User: The target is a heme-binding protein from Rhizobium.

Target sequence: MSKTSIVREAFAISLETATRLVSAAIASEERQSIPMSVVVVDAAGQLVHASRMDGATLLSYEVAQRKAWTAAMTGFDTDGVRHFIESDAGSLRSMPHLPGFSVVSGGLPIIVDKRCVGAIGVSGGPAPIDLAVAKVALESL

Starting antibody Fv: VH: EVKLLESGGGLVKPGGSLKLSCTASGITVSNIDMSWVRQIPEKRLEWVASINRYGNINYPDSVAGRFTISRDNVRNILYLQMSSLRSEDTALYYCARGFAFSYWGQGTLVTVSS VL: DIVMTQAAFSNPVTLGTSASISCRSTKSLSDGDDEFALYWYLQKPGQSPQLLIYQLFLRASGVPNRFSSSGSGTDFTLRISRVEAEDVGVYYCAQGVQGRFTFGGGTKLEIK

Folding the sequences together gives this model.
Amino acid sequence: MSKTSIVREAFAISLETATRLVSAAIASEERQSIPMSVVVVDAAGQLVHASRMDGATLLSYEVAQRKAWTAAMTGFDTDGVRHFIESDAGSLRSMPHLPGFSVVSGGLPIIVDKRCVGAIGVSGGPAPIDLAVAKVALESL
Amino acid sequence: EVKLLESGGGLVKPGGSLKLSCTASGITVSNIDMSWVRQIPEKRLEWVASINRYGNINYPDSVAGRFTISRDNVRNILYLQMSSLRSEDTALYYCARGFAFSYWGQGTLVTVSS
Amino acid sequence: DIVMTQAAFSNPVTLGTSASISCRSTKSLSDGDDEFALYWYLQKPGQSPQLLIYQLFLRASGVPNRFSSSGSGTDFTLRISRVEAEDVGVYYCAQGVQGRFTFGGGTKLEIK
Repeated sequence: MSKTSIVREAFAISLETATRLVSAAIASEERQSIPMSVVVVDAAGQLVHASRMDGATLLSYEVAQRKAWTAAMTGFDTDGVRHFIESDAGSLRSMPHLPGFSVVSGGLPIIVDKRCVGAIGVSGGPAPIDLAVAKVALESL
Repeated sequence: EVKLLESGGGLVKPGGSLKLSCTASGITVSNIDMSWVRQIPEKRLEWVASINRYGNINYPDSVAGRFTISRDNVRNILYLQMSSLRSEDTALYYCARGFAFSYWGQGTLVTVSS
Repeated sequence: DIVMTQAAFSNPVTLGTSASISCRSTKSLSDGDDEFALYWYLQKPGQSPQLLIYQLFLRASGVPNRFSSSGSGTDFTLRISRVEAEDVGVYYCAQGVQGRFTFGGGTKLEIK
């Protein structure tokens, strides 16, 4: 007789690690003193920790949250998602209308031991700077 | 503070094998991009292996099929297994961290000579 | 693969003046991404290489603002204002398109 499992294990980023990632992003020289919003979500796209720096626009928080959500939901950098939808006409026309979706650079999945445990999103500067800040924050893992 | 220390270099005959180690502190090698880059004496730098934070591995054609990058999460060590070594593999081998090679070790010398 | 080309020597410079180091790629490094896969490294005598510039224009941590990088398409330039004695060394450009890296041959900065 076969056995089936009713449940499976899942892993999510801890608040301690999410807080450390946000702090690393804010402290980074790559930010070039531009006020930014930094958002960390879990693998289900739910907020774990975020900071909106003084001087960062409210739009930056919304966009950072969307970058993080998109990276968590897809498991890819927001750049990778953008390249995919640009190569597929149906996706390009449909996916930008999803609530919470953004393919602007600066959203990255958080990978620990080959598992996606969440994502980080950074917004407030030019897209290349947002991306660099997100990448450097993840190097603190 | 990040520190990277390469070891395991030495003299080896053509066709032989050697395993390099990069012992890391201040970072966790399994969670970030890590690379091996070599410098042929009096010559240019050459990238030879990368493993990214997703675990995806990439090599140039010059070493593909002969070199294998790997890492030990428990000991926090990056490895380069080299086989079928040739005289043109003689170089100082660095490990480097990050997608942009933001920090480099001091290197370990590999000499392939008969 | 993309070939990166540099002259082996810069024109000698007087301390306190500016220097420029050129790099050329066989293929455009601008492809519509927000990520520009061009890098600059300095190898001082007897030392390991150190990152100066990544993503074409971003200075690495601890690199003074007298270093800057510019370029587009296939032509790239590292500029060093107010050259100091510790800037002596070999400067390498590199590209990293699609996670595959190639380095230029290096340009030695000479002081008069």

Reply: Every structure and binding outcome here is a computed prediction, not a measurement.

User: Numbering each chain sequentially, the first candidate changes heavy-chain Ile32 to Leu and Asn56 to Asp. What happens?

Reply: Ile32 rests against target Glu139, while Asn56 has no stable contact. The candidate comes out ahead in the prediction and becomes the template for further changes and comparisons. Leu32 still meets Glu139, and Asp56 stays free. Heavy-chain Asn31 moves from target Leu141 to Val112 and Asp113, and heavy-chain Tyr54 adds a hydrogen bond to the target's Asp77 backbone, so the benefit may be indirect.

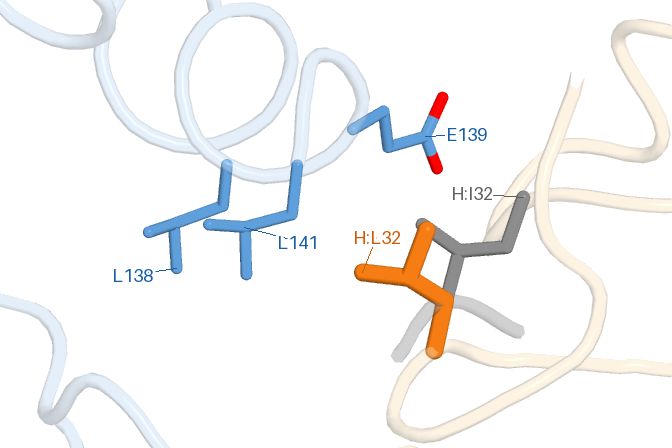
Heavy-chain Ile32 to Leu near target Glu139, with the old side chain gray, the new one orange and target residues blue. These views use one predicted model apiece and draw its polar contacts as dashes; the text follows the consensus of the predictions, so the two can differ.

User: What about heavy-chain Arg53 to Tyr with light-chain Ser61 to Asn?

Reply: Arg53 forms a salt bridge with target Asp77, lies against Pro109 and hydrogen-bonds to its backbone. Ser61 grazes target Glu29 and Glu30. The predicted effect is strongly negative. In a shifted pose, Tyr53 keeps only the packing against Pro109, and Asn61 meets Glu29. Losing the charge pair is a plausible cause.

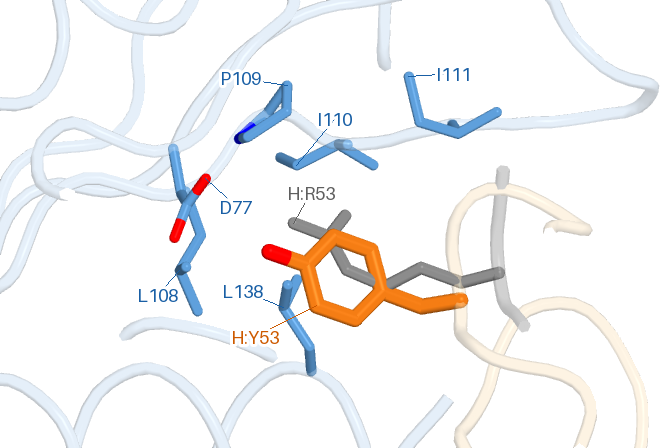
Heavy-chain Arg53 to Tyr beside target Asp77 and Pro109.

User: And heavy-chain Arg97 to Glu with light-chain Tyr54 to Trp?

Reply: Arg97 hydrogen-bonds to the backbone of target Glu139, while this tyrosine bonds to target Glu30 and touches Ala132. The candidate falls far behind in the prediction. No reliable pose emerges, so charge repulsion near Glu139 and crowding by tryptophan are only guesses.

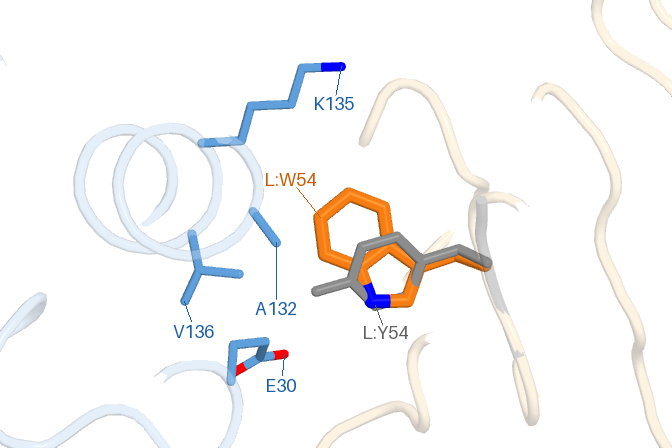
Light-chain Tyr54 to Trp, laid onto the template's pose near target Glu30 and Ala132.

User: Suppose heavy-chain Arg53 to Tyr comes with light-chain Asp31 to Glu?

Reply: Arg53 holds target Asp77 and Pro109, and Asp31 only brushes target His83. The predicted effect is again strongly negative, this time with the antibody's placement uncertain. Suspicion falls on the shared Tyr53, though neither candidate isolates it.

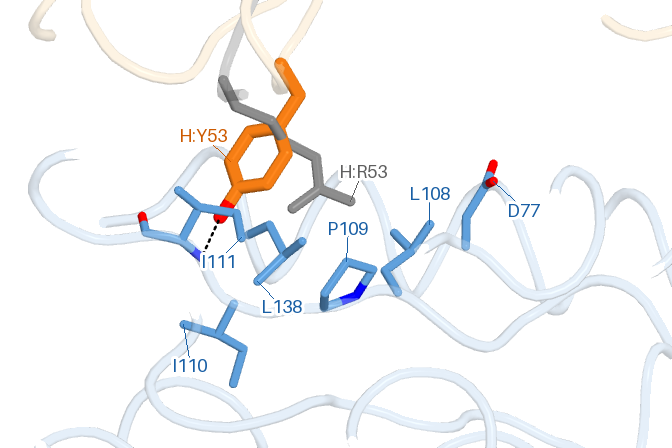
Heavy-chain Arg53 to Tyr with target Asp77, Pro109 and Ile111.

User: How do heavy-chain Thr28 to Val and light-chain Glu35 to Asp fare?

Reply: Thr28 just reaches target Leu141, and Glu35 sits near the similarly charged target Asp79. This pair comes out far behind in the prediction. There is no dependable structure to explain why such modest changes cost so much.

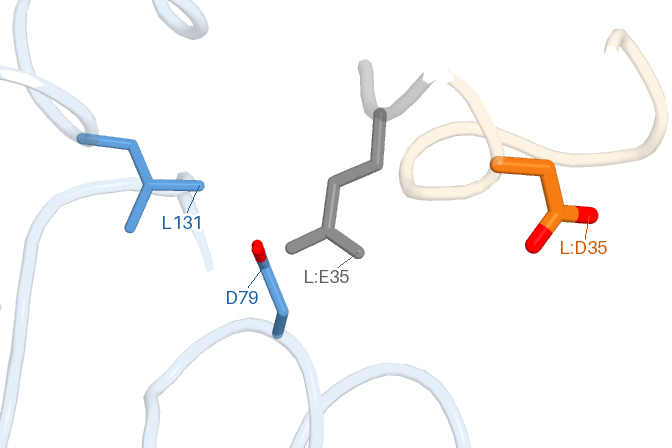
Light-chain Glu35 to Asp, overlaid on the template's pose near target Asp79 and Leu131.

User: What of heavy-chain Tyr54 to Phe and Ser102 to Asn?

Reply: Tyr54 hydrogen-bonds to target Asp77, including its backbone, and lies against Pro109 and Ile111. Ser102 skims target Glu139. The predicted effect is negative. Phe54 keeps the packing but lacks the hydroxyl for those bonds, which may explain the loss. Asn102 still skims Glu139, which trades its contacts with heavy-chain Phe99 for a salt bridge to heavy-chain Arg97.

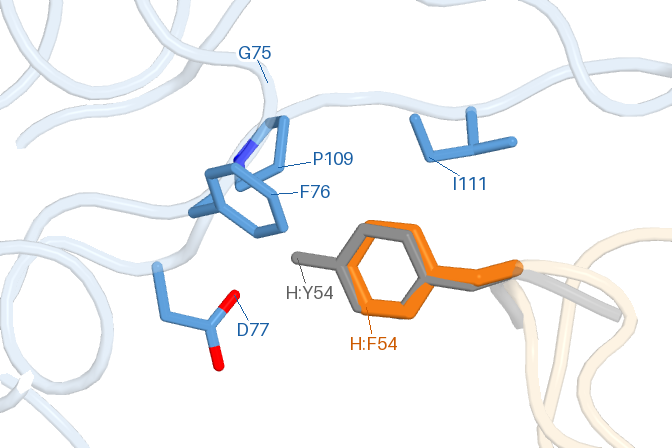
Heavy-chain Tyr54 to Phe beside target Asp77, Pro109 and Ile111.

User: And heavy-chain Asn31 to Trp with light-chain Ser61 to Lys?

Reply: Asn31 touches target Val112 and bonds to the Asp113 backbone, while Ser61 grazes target Glu29 and Glu30. The prediction puts this candidate far behind, without a trustworthy pose. Tryptophan may be too bulky for the small polar residue's place, but the lysine could also contribute.

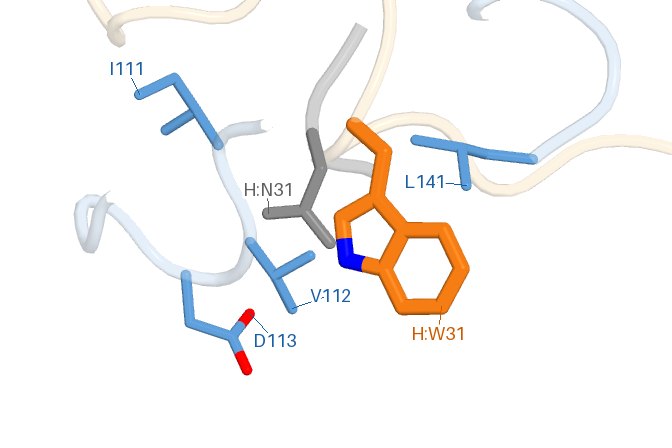
Heavy-chain Asn31 to Trp near target Val112 and Asp113.

User: What do light-chain Asp34 to Leu and Glu35 to Asn do?

Reply: Asp34 lightly touches target Ser105, Ala127 and Pro128, and Glu35 neighbours target Asp79. The predicted effect is about neutral, so the template stays. Leu34 settles against Pro128, and Asn35 has no lasting contact. Neither acid appears essential.

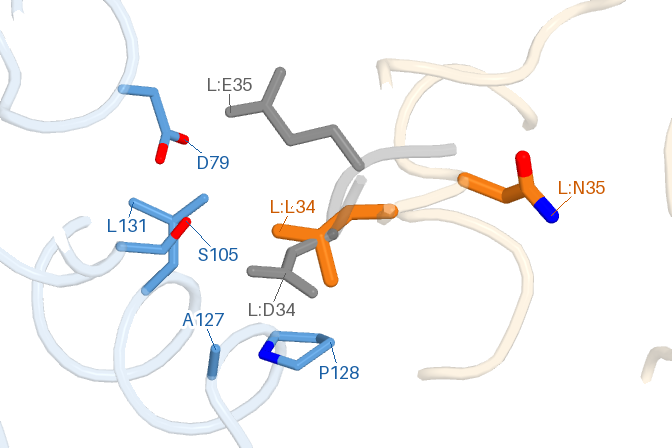
Light-chain Asp34 to Leu and Glu35 to Asn near target Pro128 and Asp79.

User: What if light-chain Glu35 to Asp is paired with light-chain Ser61 to Thr?

Reply: Glu35 lies near target Asp79, and Ser61 at the edge of target Glu29 and Glu30. The candidate comes out roughly level in the prediction and is not kept. Asp35 meets target Leu131 and forms a salt bridge with Lys135, while Thr61 rests on Glu29, without evident net benefit. Since Asp35 is tolerated here, heavy-chain Val28 becomes the likelier cause of the earlier loss.

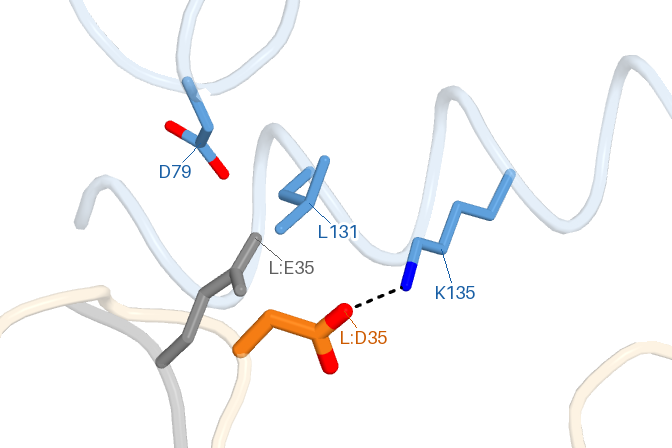
Light-chain Glu35 to Asp with target Asp79, Leu131 and Lys135.

User: How about heavy-chain Thr28 to Pro and Gly98 to Arg?

Reply: Thr28 and Gly98 make only glancing contact with target Leu141 and Glu139, respectively. The predicted effect is strongly negative. Pro28 leans on Leu141, and Arg98 pairs with target Glu30 and presses on Glu139, but heavy-chain Arg97 and Phe99 lose their hydrogen bonds to Glu139. Either change could distort its loop, outweighing new salt bridges.

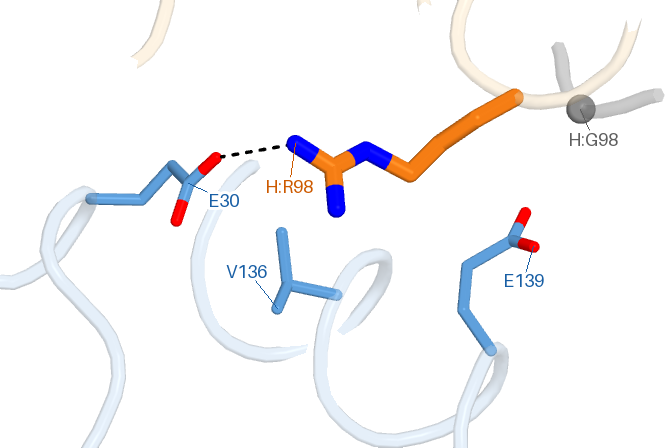
Heavy-chain Gly98 to Arg near target Glu30, Val136 and Glu139.

User: And heavy-chain Asn31 to Phe with light-chain Leu58 to Arg?

Reply: Asn31 contacts target Val112 and Asp113, and Leu58 brushes target Gln32, Pro128, Ile129 and Ala132. This candidate lands far behind in the prediction, with no settled pose. Phenylalanine's side chain cannot hydrogen-bond as asparagine's does, and arginine brings charge to a largely nonpolar patch, so either might be responsible.

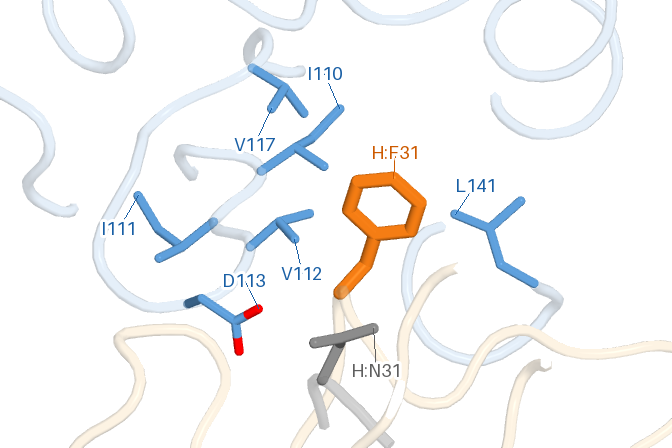
Heavy-chain Asn31 to Phe near target Val112 and Asp113.

User: What follows from heavy-chain Arg53 to Lys and Phe99 to His?

Reply: Arg53 links target Asp77 and Pro109. Phe99 lies against target Lys135 and Glu139, its backbone bonding to the latter. The predicted effect is sharply negative, and the new contacts cannot be trusted. Lysine keeps the charge but may not span both partners as arginine's broad tip does, while histidine offers less nonpolar surface.

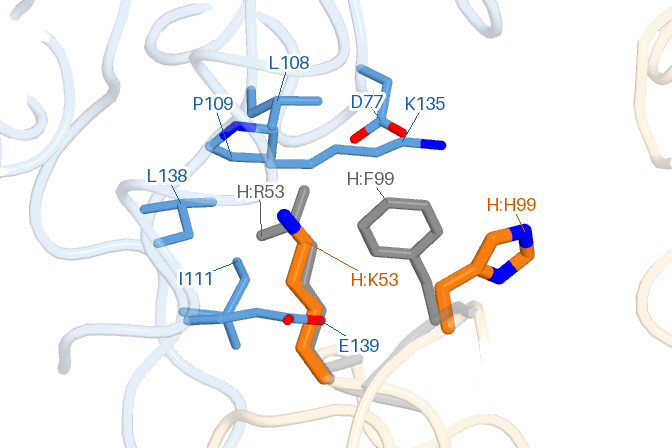
Heavy-chain Arg53 to Lys and Phe99 to His, laid onto the template's pose near target Asp77, Pro109, Lys135 and Glu139.

User: What about heavy-chain Phe101 to Lys and Ser102 to Asp?

Reply: Phe101 has no stable contact, and Ser102 skims target Glu139. The candidate comes out ahead in the prediction and becomes the template. Lys101 remains free and Asp102 sits near the like-charged Glu139, so their own contacts do not explain it. A shift in pose may: heavy-chain Phe99 gains target Ala132 and Val136, although heavy-chain Asn31 lets go of target Val112 and Asp113.

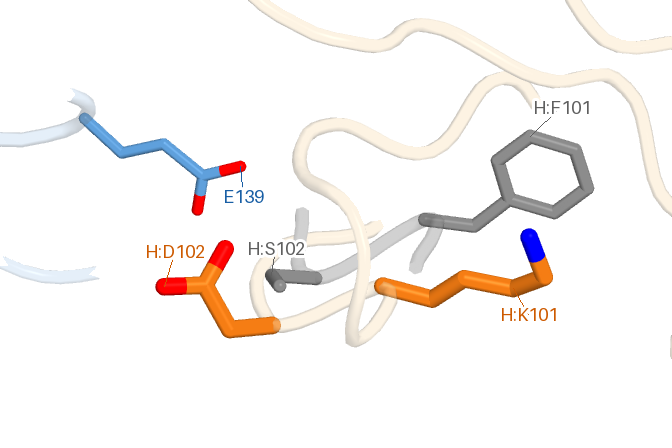
Heavy-chain Phe101 to Lys and Ser102 to Asp with target Glu139.

User: And light-chain Leu58 to Met with Arg59 to Phe on the same chain?

Reply: Leu58 now rests on target Gln32 and Ile129, and Arg59 hydrogen-bonds with target Arg31. The predicted effect is positive, and both changes join the template. Met58 lies against target Glu29 and Ile129, and Phe59 against Arg31, which also bonds to the backbones of light-chain Val63, Pro64 and Asn65. Removing a neighbouring positive charge may let Arg31 settle there, though flexible methionine could help too.

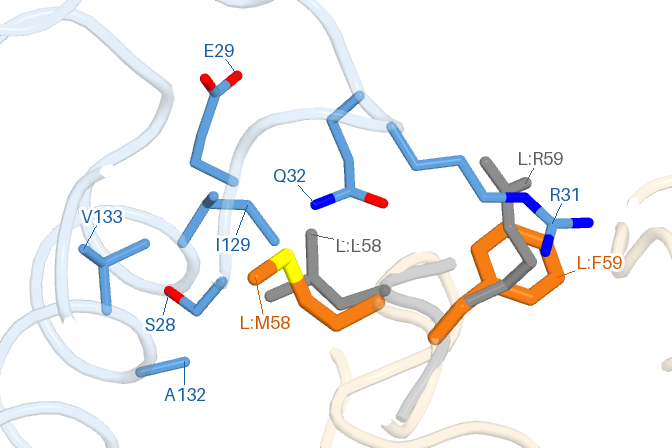
Light-chain Leu58 to Met and Arg59 to Phe beside target Glu29, Arg31 and Ile129.

User: How does heavy-chain Arg53 to Lys do with light-chain Met58 to Gln?

Reply: Arg53 still bonds to target Asp77 and Pro109, while Met58 touches target Glu29 and Ile129. The pair comes out far behind in the prediction, with no credible pose. Lysine again seems a poor substitute, though polar glutamine may also suit Ile129 less well.

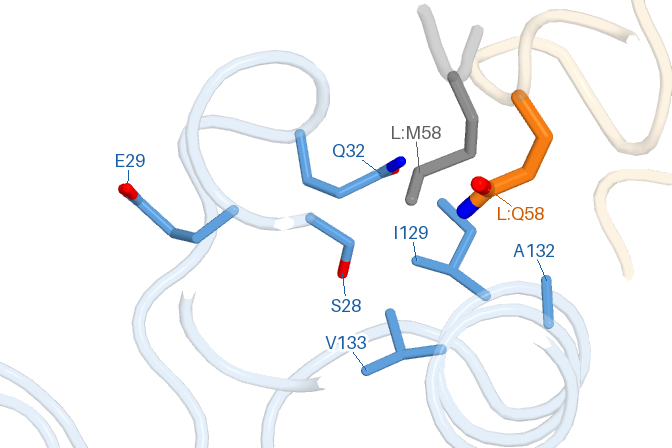
Light-chain Met58 to Gln near target Glu29 and Ile129.

User: What about heavy-chain Phe99 to Leu with light-chain Phe36 to Arg?

Reply: Phe99 covers target Ala132, Lys135 and Val136, and Phe36 covers target Pro126, Pro128 and Ile129. The predicted effect is strongly negative. Leu99 retains only the backbone bond to target Glu139, and Arg36 touches only Pro128. Lost aromatic packing at either site is a likely reason.

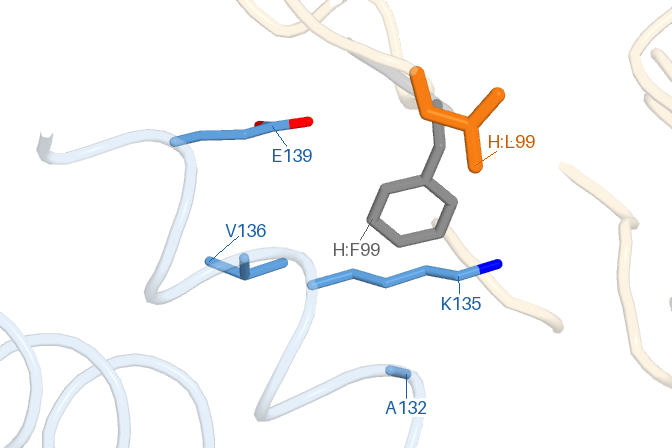
Heavy-chain Phe99 to Leu beside target Ala132, Lys135 and Val136.

User: And heavy-chain Asp33 to Asn plus heavy-chain Arg53 to Ser?

Reply: Asp33 sits near the like-charged target Glu139, and Arg53 holds target Asp77 and Pro109. The candidate comes out behind in the prediction. Asn33 grazes Glu139, and Ser53 has no lasting contact. Any relief of repulsion seems too small to repay arginine's lost bonds.

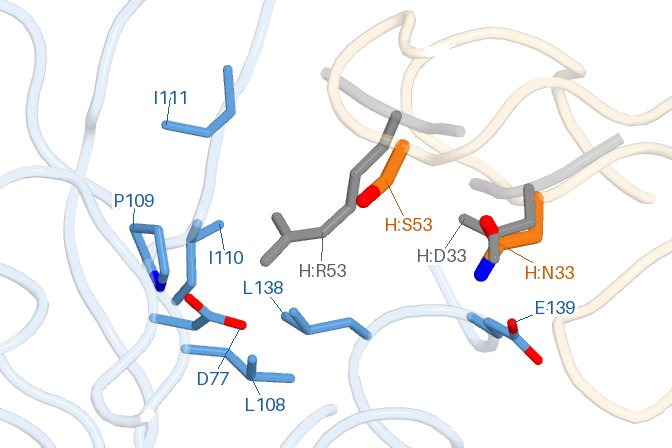
Heavy-chain Asp33 to Asn and Arg53 to Ser near target Asp77, Pro109 and Glu139.

User: Which design is best overall?

Reply: The current template, which comes out far ahead of the start in the prediction. It carries heavy-chain Leu32, Asp56, Lys101 and Asp102, with light-chain Met58 and Phe59.

Final sequence: VH: EVKLLESGGGLVKPGGSLKLSCTASGITVSNLDMSWVRQIPEKRLEWVASINRYGDINYPDSVAGRFTISRDNVRNILYLQMSSLRSEDTALYYCARGFAKDYWGQGTLVTVSS VL: DIVMTQAAFSNPVTLGTSASISCRSTKSLSDGDDEFALYWYLQKPGQSPQLLIYQLFMFASGVPNRFSSSGSGTDFTLRISRVEAEDVGVYYCAQGVQGRFTFGGGTKLEIK

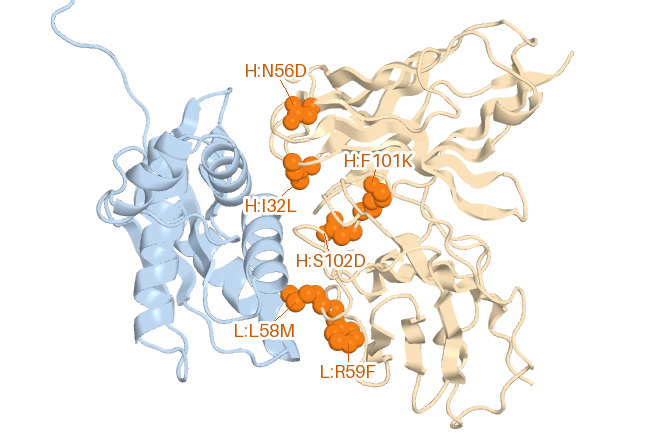
The final complex, with the target pale blue, the binder pale orange and side chains that differ from the start as orange spheres.

User: What does this target want from a binder?

Reply: The predictions favor arginine at heavy-chain 53 and tyrosine at heavy-chain 54, bonding to target Asp77 beside Pro109. They favor aromatic rings at heavy-chain 99 and light-chain 36 along the target's Pro126 to Val136 stretch, and a backbone bond to its Glu139. Nonpolar side chains at light-chain 58 and 59 suit target Ile129 and Arg31, with nearby framework backbone accepting that arginine's hydrogen bonds.

They disfavor replacing heavy-chain Arg53, even with lysine, dropping the heavy-chain Tyr54 hydroxyl, and placing large rings at heavy-chain 31 or polar side chains at light-chain 58. Light-chain 34 and 35 look more tolerant. Because the changes come in pairs, each single-position preference remains an inference.